Q: How does a small binder grip a surface where greasy side chains lie among positively charged lysines and arginines? That is the problem at this site on tRNA-specific adenosine deaminase.

The target sequence is: MPYSLEEQTYFMQEALKEAEKSLQKAEIPIGCVIVKDGEIIGRGHNAREESNQAIMHAEMMAINEANAHEGNWRLLDTTLFVTIEPCVMCSGAIGLARIPHVIYGASNQKFGGVDSLYQILTDERLNHRVQVERGLLAADCANIMQTFFRQGRERKKIAKHLIKEQSDPFD

The starting minibinder, of 68 residues, is: QNMSQAEYDATFAELEAGLARIRNGEATDADVERLFSRGFYFYMMIDKGDDVAFDLIARVFDGLLAYR

A: It has to cover the nonpolar patch while accommodating the charges around it, here mainly with its second and third helices. All structures and binding effects are computed and would need confirming by experiment.

Q: What happens with serine in place of the binder's Asp62?

A: Predicted affinity decreases. Asp62, on helix 3, hydrogen-bonds to target Gln146 and forms a salt bridge with target Arg153. The variant has no reliable pose, but a short, neutral serine probably cannot replace those links.

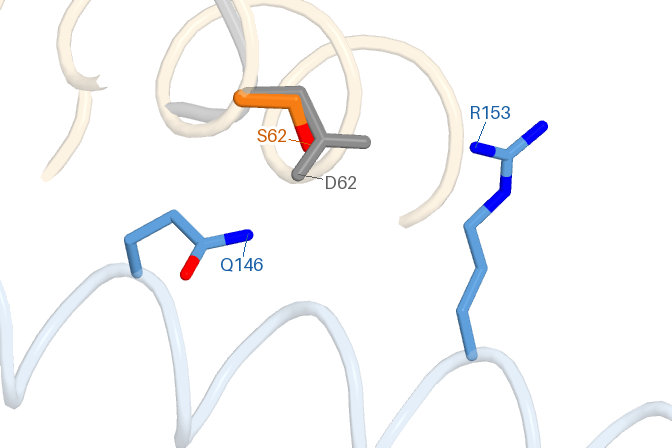
Serine (orange) in place of Asp62 (gray), overlaid on the earlier pose, with target Gln146 and Arg153 (blue). These views use one predicted model apiece and draw its polar contacts as dashes; the discussion ignores those that don't recur across predictions.

Q: And isoleucine in place of Ala58?

A: This substitution is predicted to impair binding. Ala58, also on helix 3, lies against target Phe149 and Arg153. Isoleucine may be too bulky there, though its placement is uncertain.

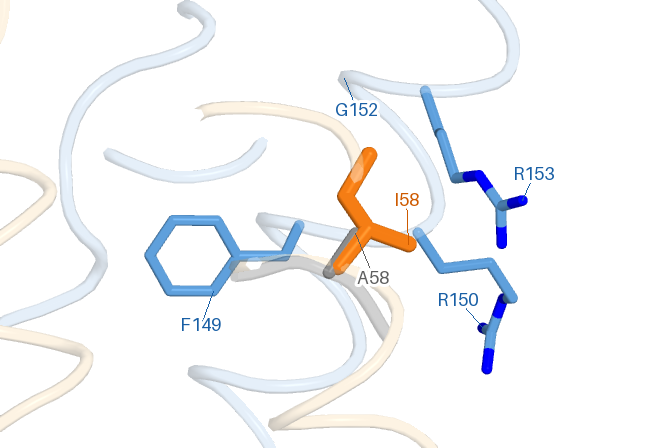
Isoleucine in place of Ala58, overlaid on the earlier pose near target Phe149 and Arg153.

Q: What about methionine in place of Tyr43, with alanine in place of Arg59?

A: Predicted affinity falls. Tyr43, on helix 2, nestles against target Ile28, Phe148 and Phe149, while Arg59 touches the like-charged target Arg153. Losing the ring may outweigh any relief from repulsion, but the substitutions come together and yield no dependable structure.

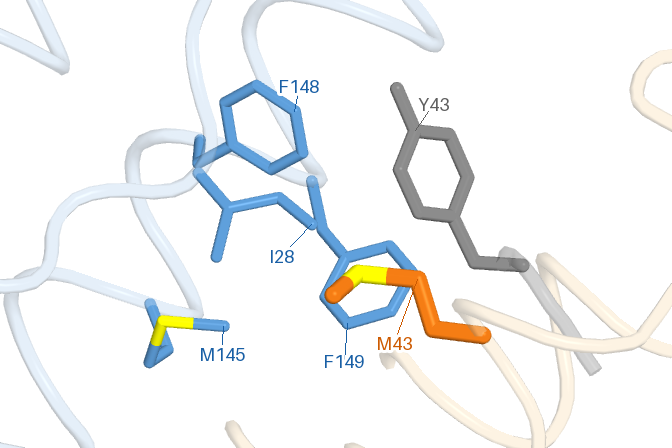
Methionine in place of Tyr43, with target Ile28, Phe148 and Phe149.

Q: Does methionine in place of Tyr41 matter?

A: Predicted affinity is about the same, so the starting design remains the running best. Both side chains rest on target Lys110 and Phe111, suggesting that this helix 2 contact does not require a ring.

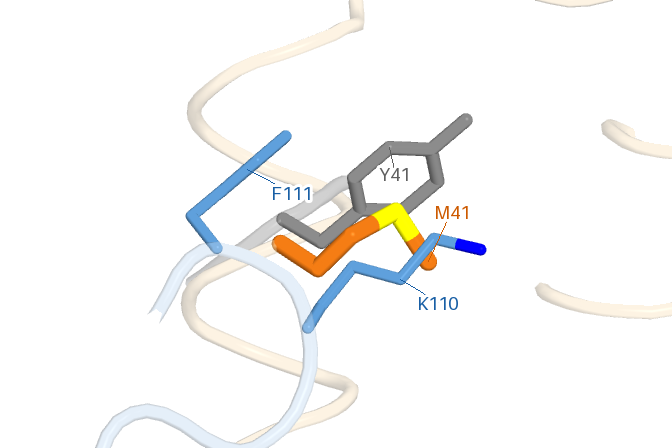
Methionine in place of Tyr41, with target Lys110 and Phe111.

Q: How does phenylalanine in place of Met44 fare?

A: It is predicted to impair binding. Met44 reaches from helix 2 to target Phe111. A rigid ring may fit less easily than a flexible chain, although the variant's contacts are unresolved.

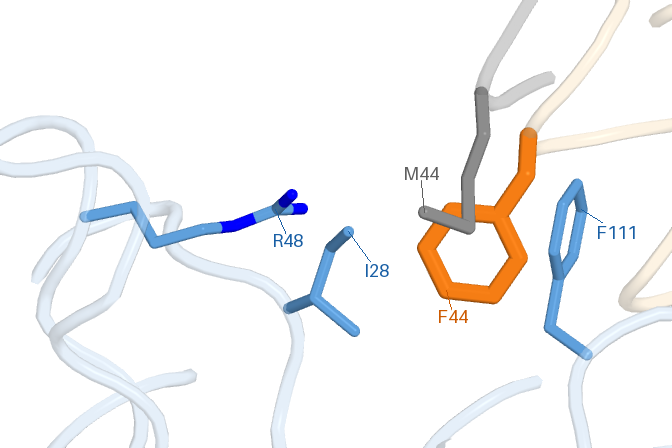
Phenylalanine in place of Met44, with target Ile28, Arg48 and Phe111.

Q: What does threonine in place of Arg38 do?

A: Predicted affinity rises sharply, and this variant becomes the running best. Arg38, on helix 2, holds a positive charge near target Lys110, whereas neutral threonine only grazes that lysine. The gain probably comes from removing repulsion.

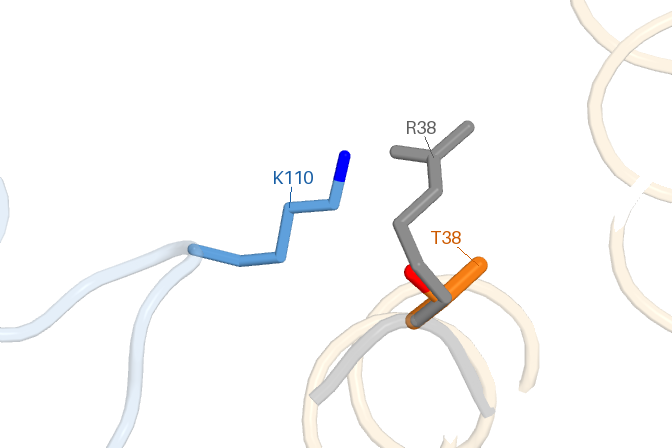
Threonine in place of Arg38, beside target Lys110.

Q: On that background, what about leucine in place of Phe40 and glutamine in place of Arg68?

A: Predicted affinity increases, and both join Thr38 in the running best. On helix 2, Phe40 contacts target Ile28, Ile30, Asn108 and Met145; the smaller leucine keeps Ile28 and Met145. At the binder's tail, Arg68 hardly reaches the target, while glutamine rests on target Ala139 and hydrogen-bonds to Asn143. An easier fit, the new bond or both could be responsible.

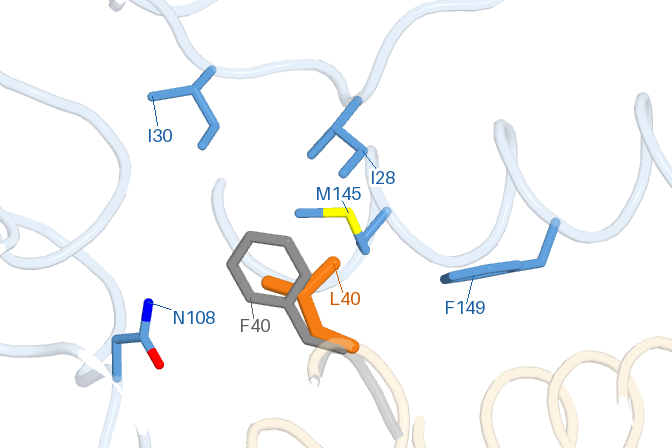
Leucine in place of Phe40, with target Ile28, Ile30, Asn108 and Met145.

Q: Suppose methionine in place of Tyr41 comes with leucine in place of Tyr43?

A: Predicted affinity falls steeply. No trustworthy pose shows what becomes of the tyrosines' contacts around target Phe111 and Phe149. Since Met41 alone makes little difference in the starting design, suspicion rests on Leu43, which lacks a broad aromatic face.

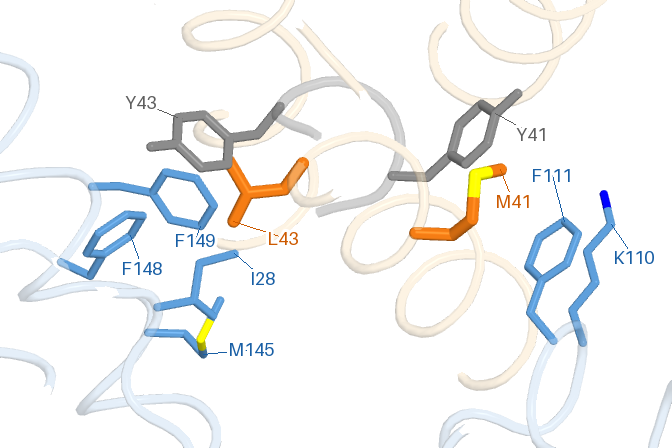
Leucine in place of Tyr43 and methionine in place of Tyr41, with target Ile28, Lys110, Phe111, Phe148 and Phe149.

Q: And methionine in place of Ser37?

A: That is predicted to impair binding severely. Ser37, on helix 2, sits against target Gln109 and hydrogen-bonds to its backbone. Methionine has no hydroxyl and may crowd this close approach, though the variant cannot be placed with confidence.

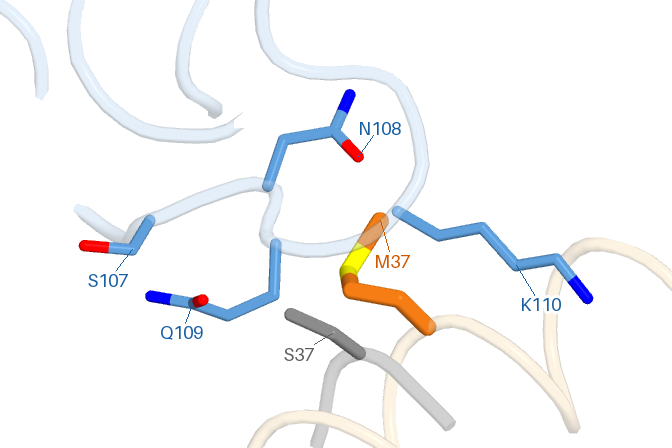
Methionine in place of Ser37, with target Ser107, Asn108, Gln109 and Lys110.

Q: What follows from arginine in place of Tyr43?

A: Predicted affinity decreases greatly, and no clear binding arrangement emerges. A likely reason is that arginine brings a charge to the nonpolar cluster of target Ile28, Phe148 and Phe149 that tyrosine covers.

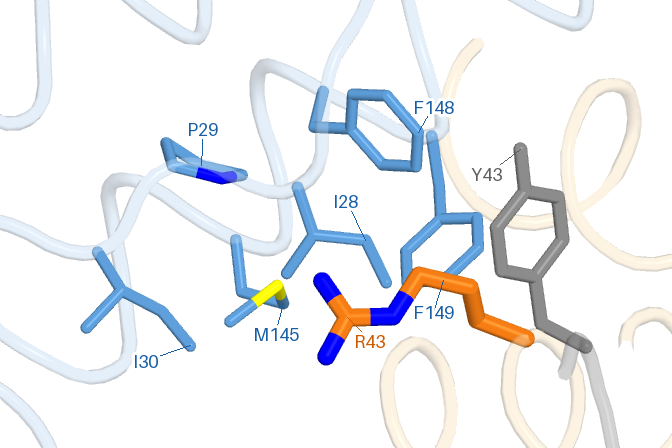
Arginine in place of Tyr43, overlaid on the earlier pose near target Ile28, Phe148 and Phe149.

Q: How about glutamine in place of Arg34?

A: There is a large fall in predicted affinity. Either residue at this helix 2 position only brushes target Gln109. Elsewhere, binder Gln68 loses its hydrogen bond to target Asn143, but the local contacts do not explain so large an effect.

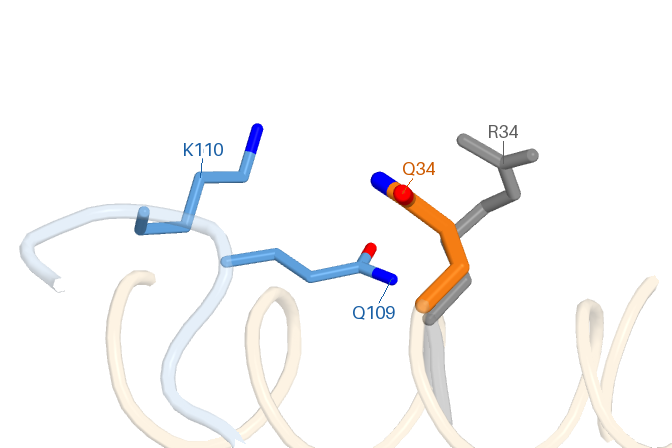
Glutamine in place of Arg34, with target Gln109 and Lys110.

Q: And threonine in place of Arg34, together with phenylalanine in place of Gln68?

A: The pair is predicted to impair binding greatly, leaving the pose in doubt. Phenylalanine cannot reproduce glutamine's hydrogen bond to target Asn143. Yet the previous variant suggests that Arg34 matters despite its scant contact, so either substitution could contribute.

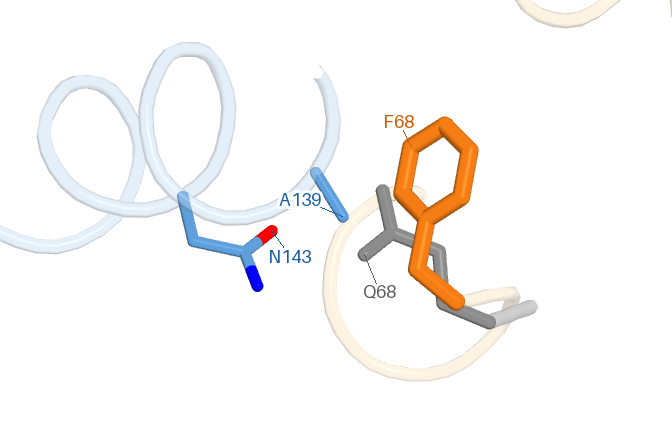
Phenylalanine in place of Gln68, overlaid on the earlier pose near target Ala139 and Asn143.

Q: What is the effect of asparagine in place of Tyr43?

A: Predicted affinity falls sharply. The new contacts are uncertain, but a short polar amide seems poorly suited to covering target Ile28, Phe148 and Phe149 as the ring does.

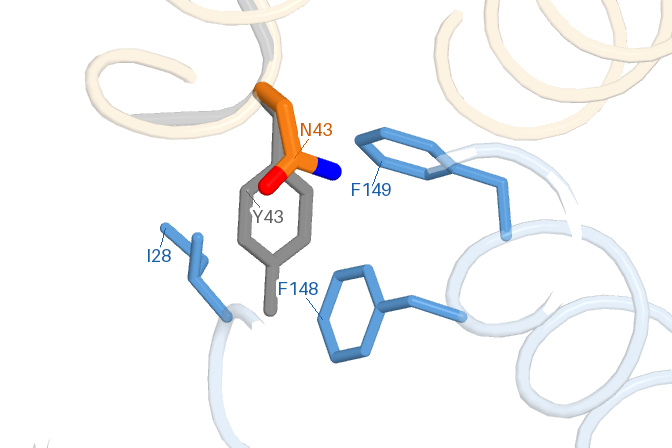
Asparagine in place of Tyr43, overlaid on the earlier pose near target Ile28, Phe148 and Phe149.

Q: What about phenylalanine in place of Leu65?

A: Here predicted affinity decreases. Both residues, late in helix 3, touch target Asn143 and Gln146, but binder Gln68 loses its hydrogen bond to Asn143. The larger ring may disturb that neighboring link.

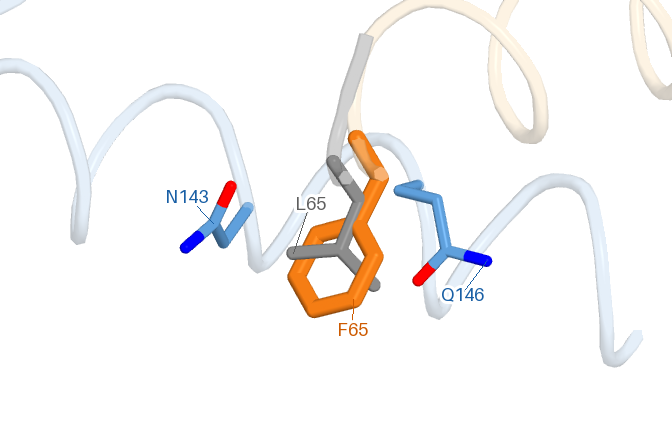
Phenylalanine in place of Leu65, with target Asn143 and Gln146.

Q: How does phenylalanine in place of Tyr43 compare?

A: It is predicted to impair binding strongly, even though the ring still meets target Ile28, Phe148 and Phe149. Only the hydroxyl is missing, so aromatic packing alone appears insufficient. The contacts do not reveal why.

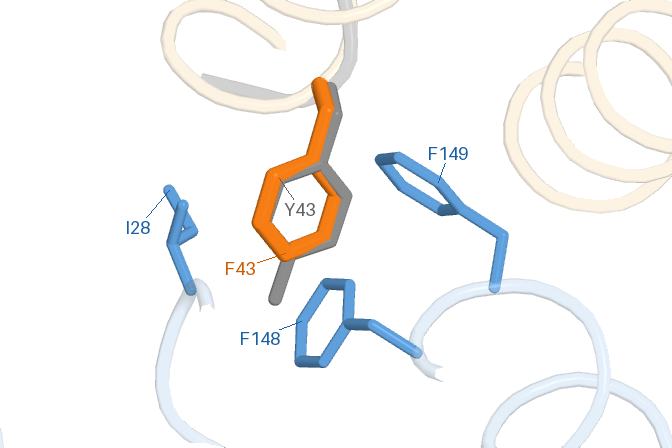
Phenylalanine in place of Tyr43, with target Ile28, Phe148 and Phe149.

Q: And valine in place of Leu65?

A: Predicted affinity rises, making this the running best. Valine keeps leucine's contacts with target Asn143 and Gln146 and adds Ala142. Elsewhere, binder Ser37 gains a hydrogen bond to the backbone of target Ser107, while binder Ala58 loses touch with target Phe149. A smaller side chain may let the helices settle differently, which would also fit the decline with phenylalanine.

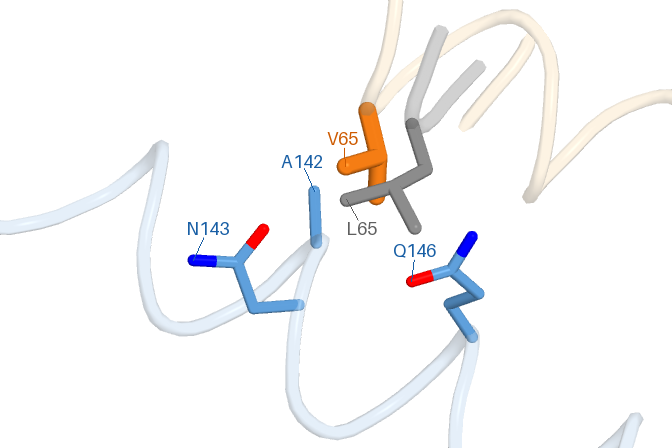
Valine in place of Leu65, with target Ala142, Asn143 and Gln146.

Q: Which design is best overall?

A: The one carrying Thr38, Leu40, Val65 and Gln68. Its predicted affinity is far above that of the start, and its interface is modelled with confidence.

Its sequence is: QNMSQAEYDATFAELEAGLARIRNGEATDADVERLFSTGLYFYMMIDKGDDVAFDLIARVFDGLVAYQ

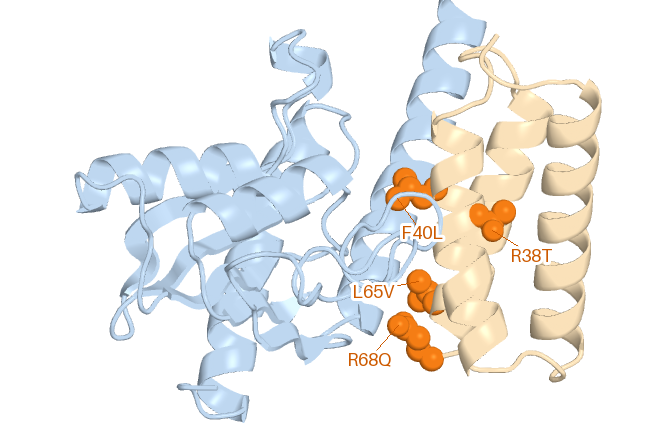
The whole complex, with the target pale blue, the binder pale orange and side chains that differ from the start as orange spheres.

Q: So what does this target want from a binder?

A: The predictions favor a nonpolar center with polar links around it. On helix 2, Phe36, Leu40, Tyr43 and Met44 cover target Ile28, Ile84, Phe111, Met145, Phe148 and Phe149. On helix 3, Phe54, Ile57 and Phe61 gather around target Phe149, though no variant tests them. Position 43 favors tyrosine specifically, whereas position 41 also accepts methionine in the starting design.

At the rim, they favor Ser37 against the target backbone, neutral Thr38 near target Lys110, and probably Gln68 beside target Asn143. Binder Asp51, Asp55 and Asp62 pair with the target's Lys156 and Lys160, Arg153, and Arg150, respectively.

They argue against positive charge at binder position 38, extra bulk at 37, 44, 58 or 65, and giving up Asp62 or Arg34, even though that arginine makes little direct contact.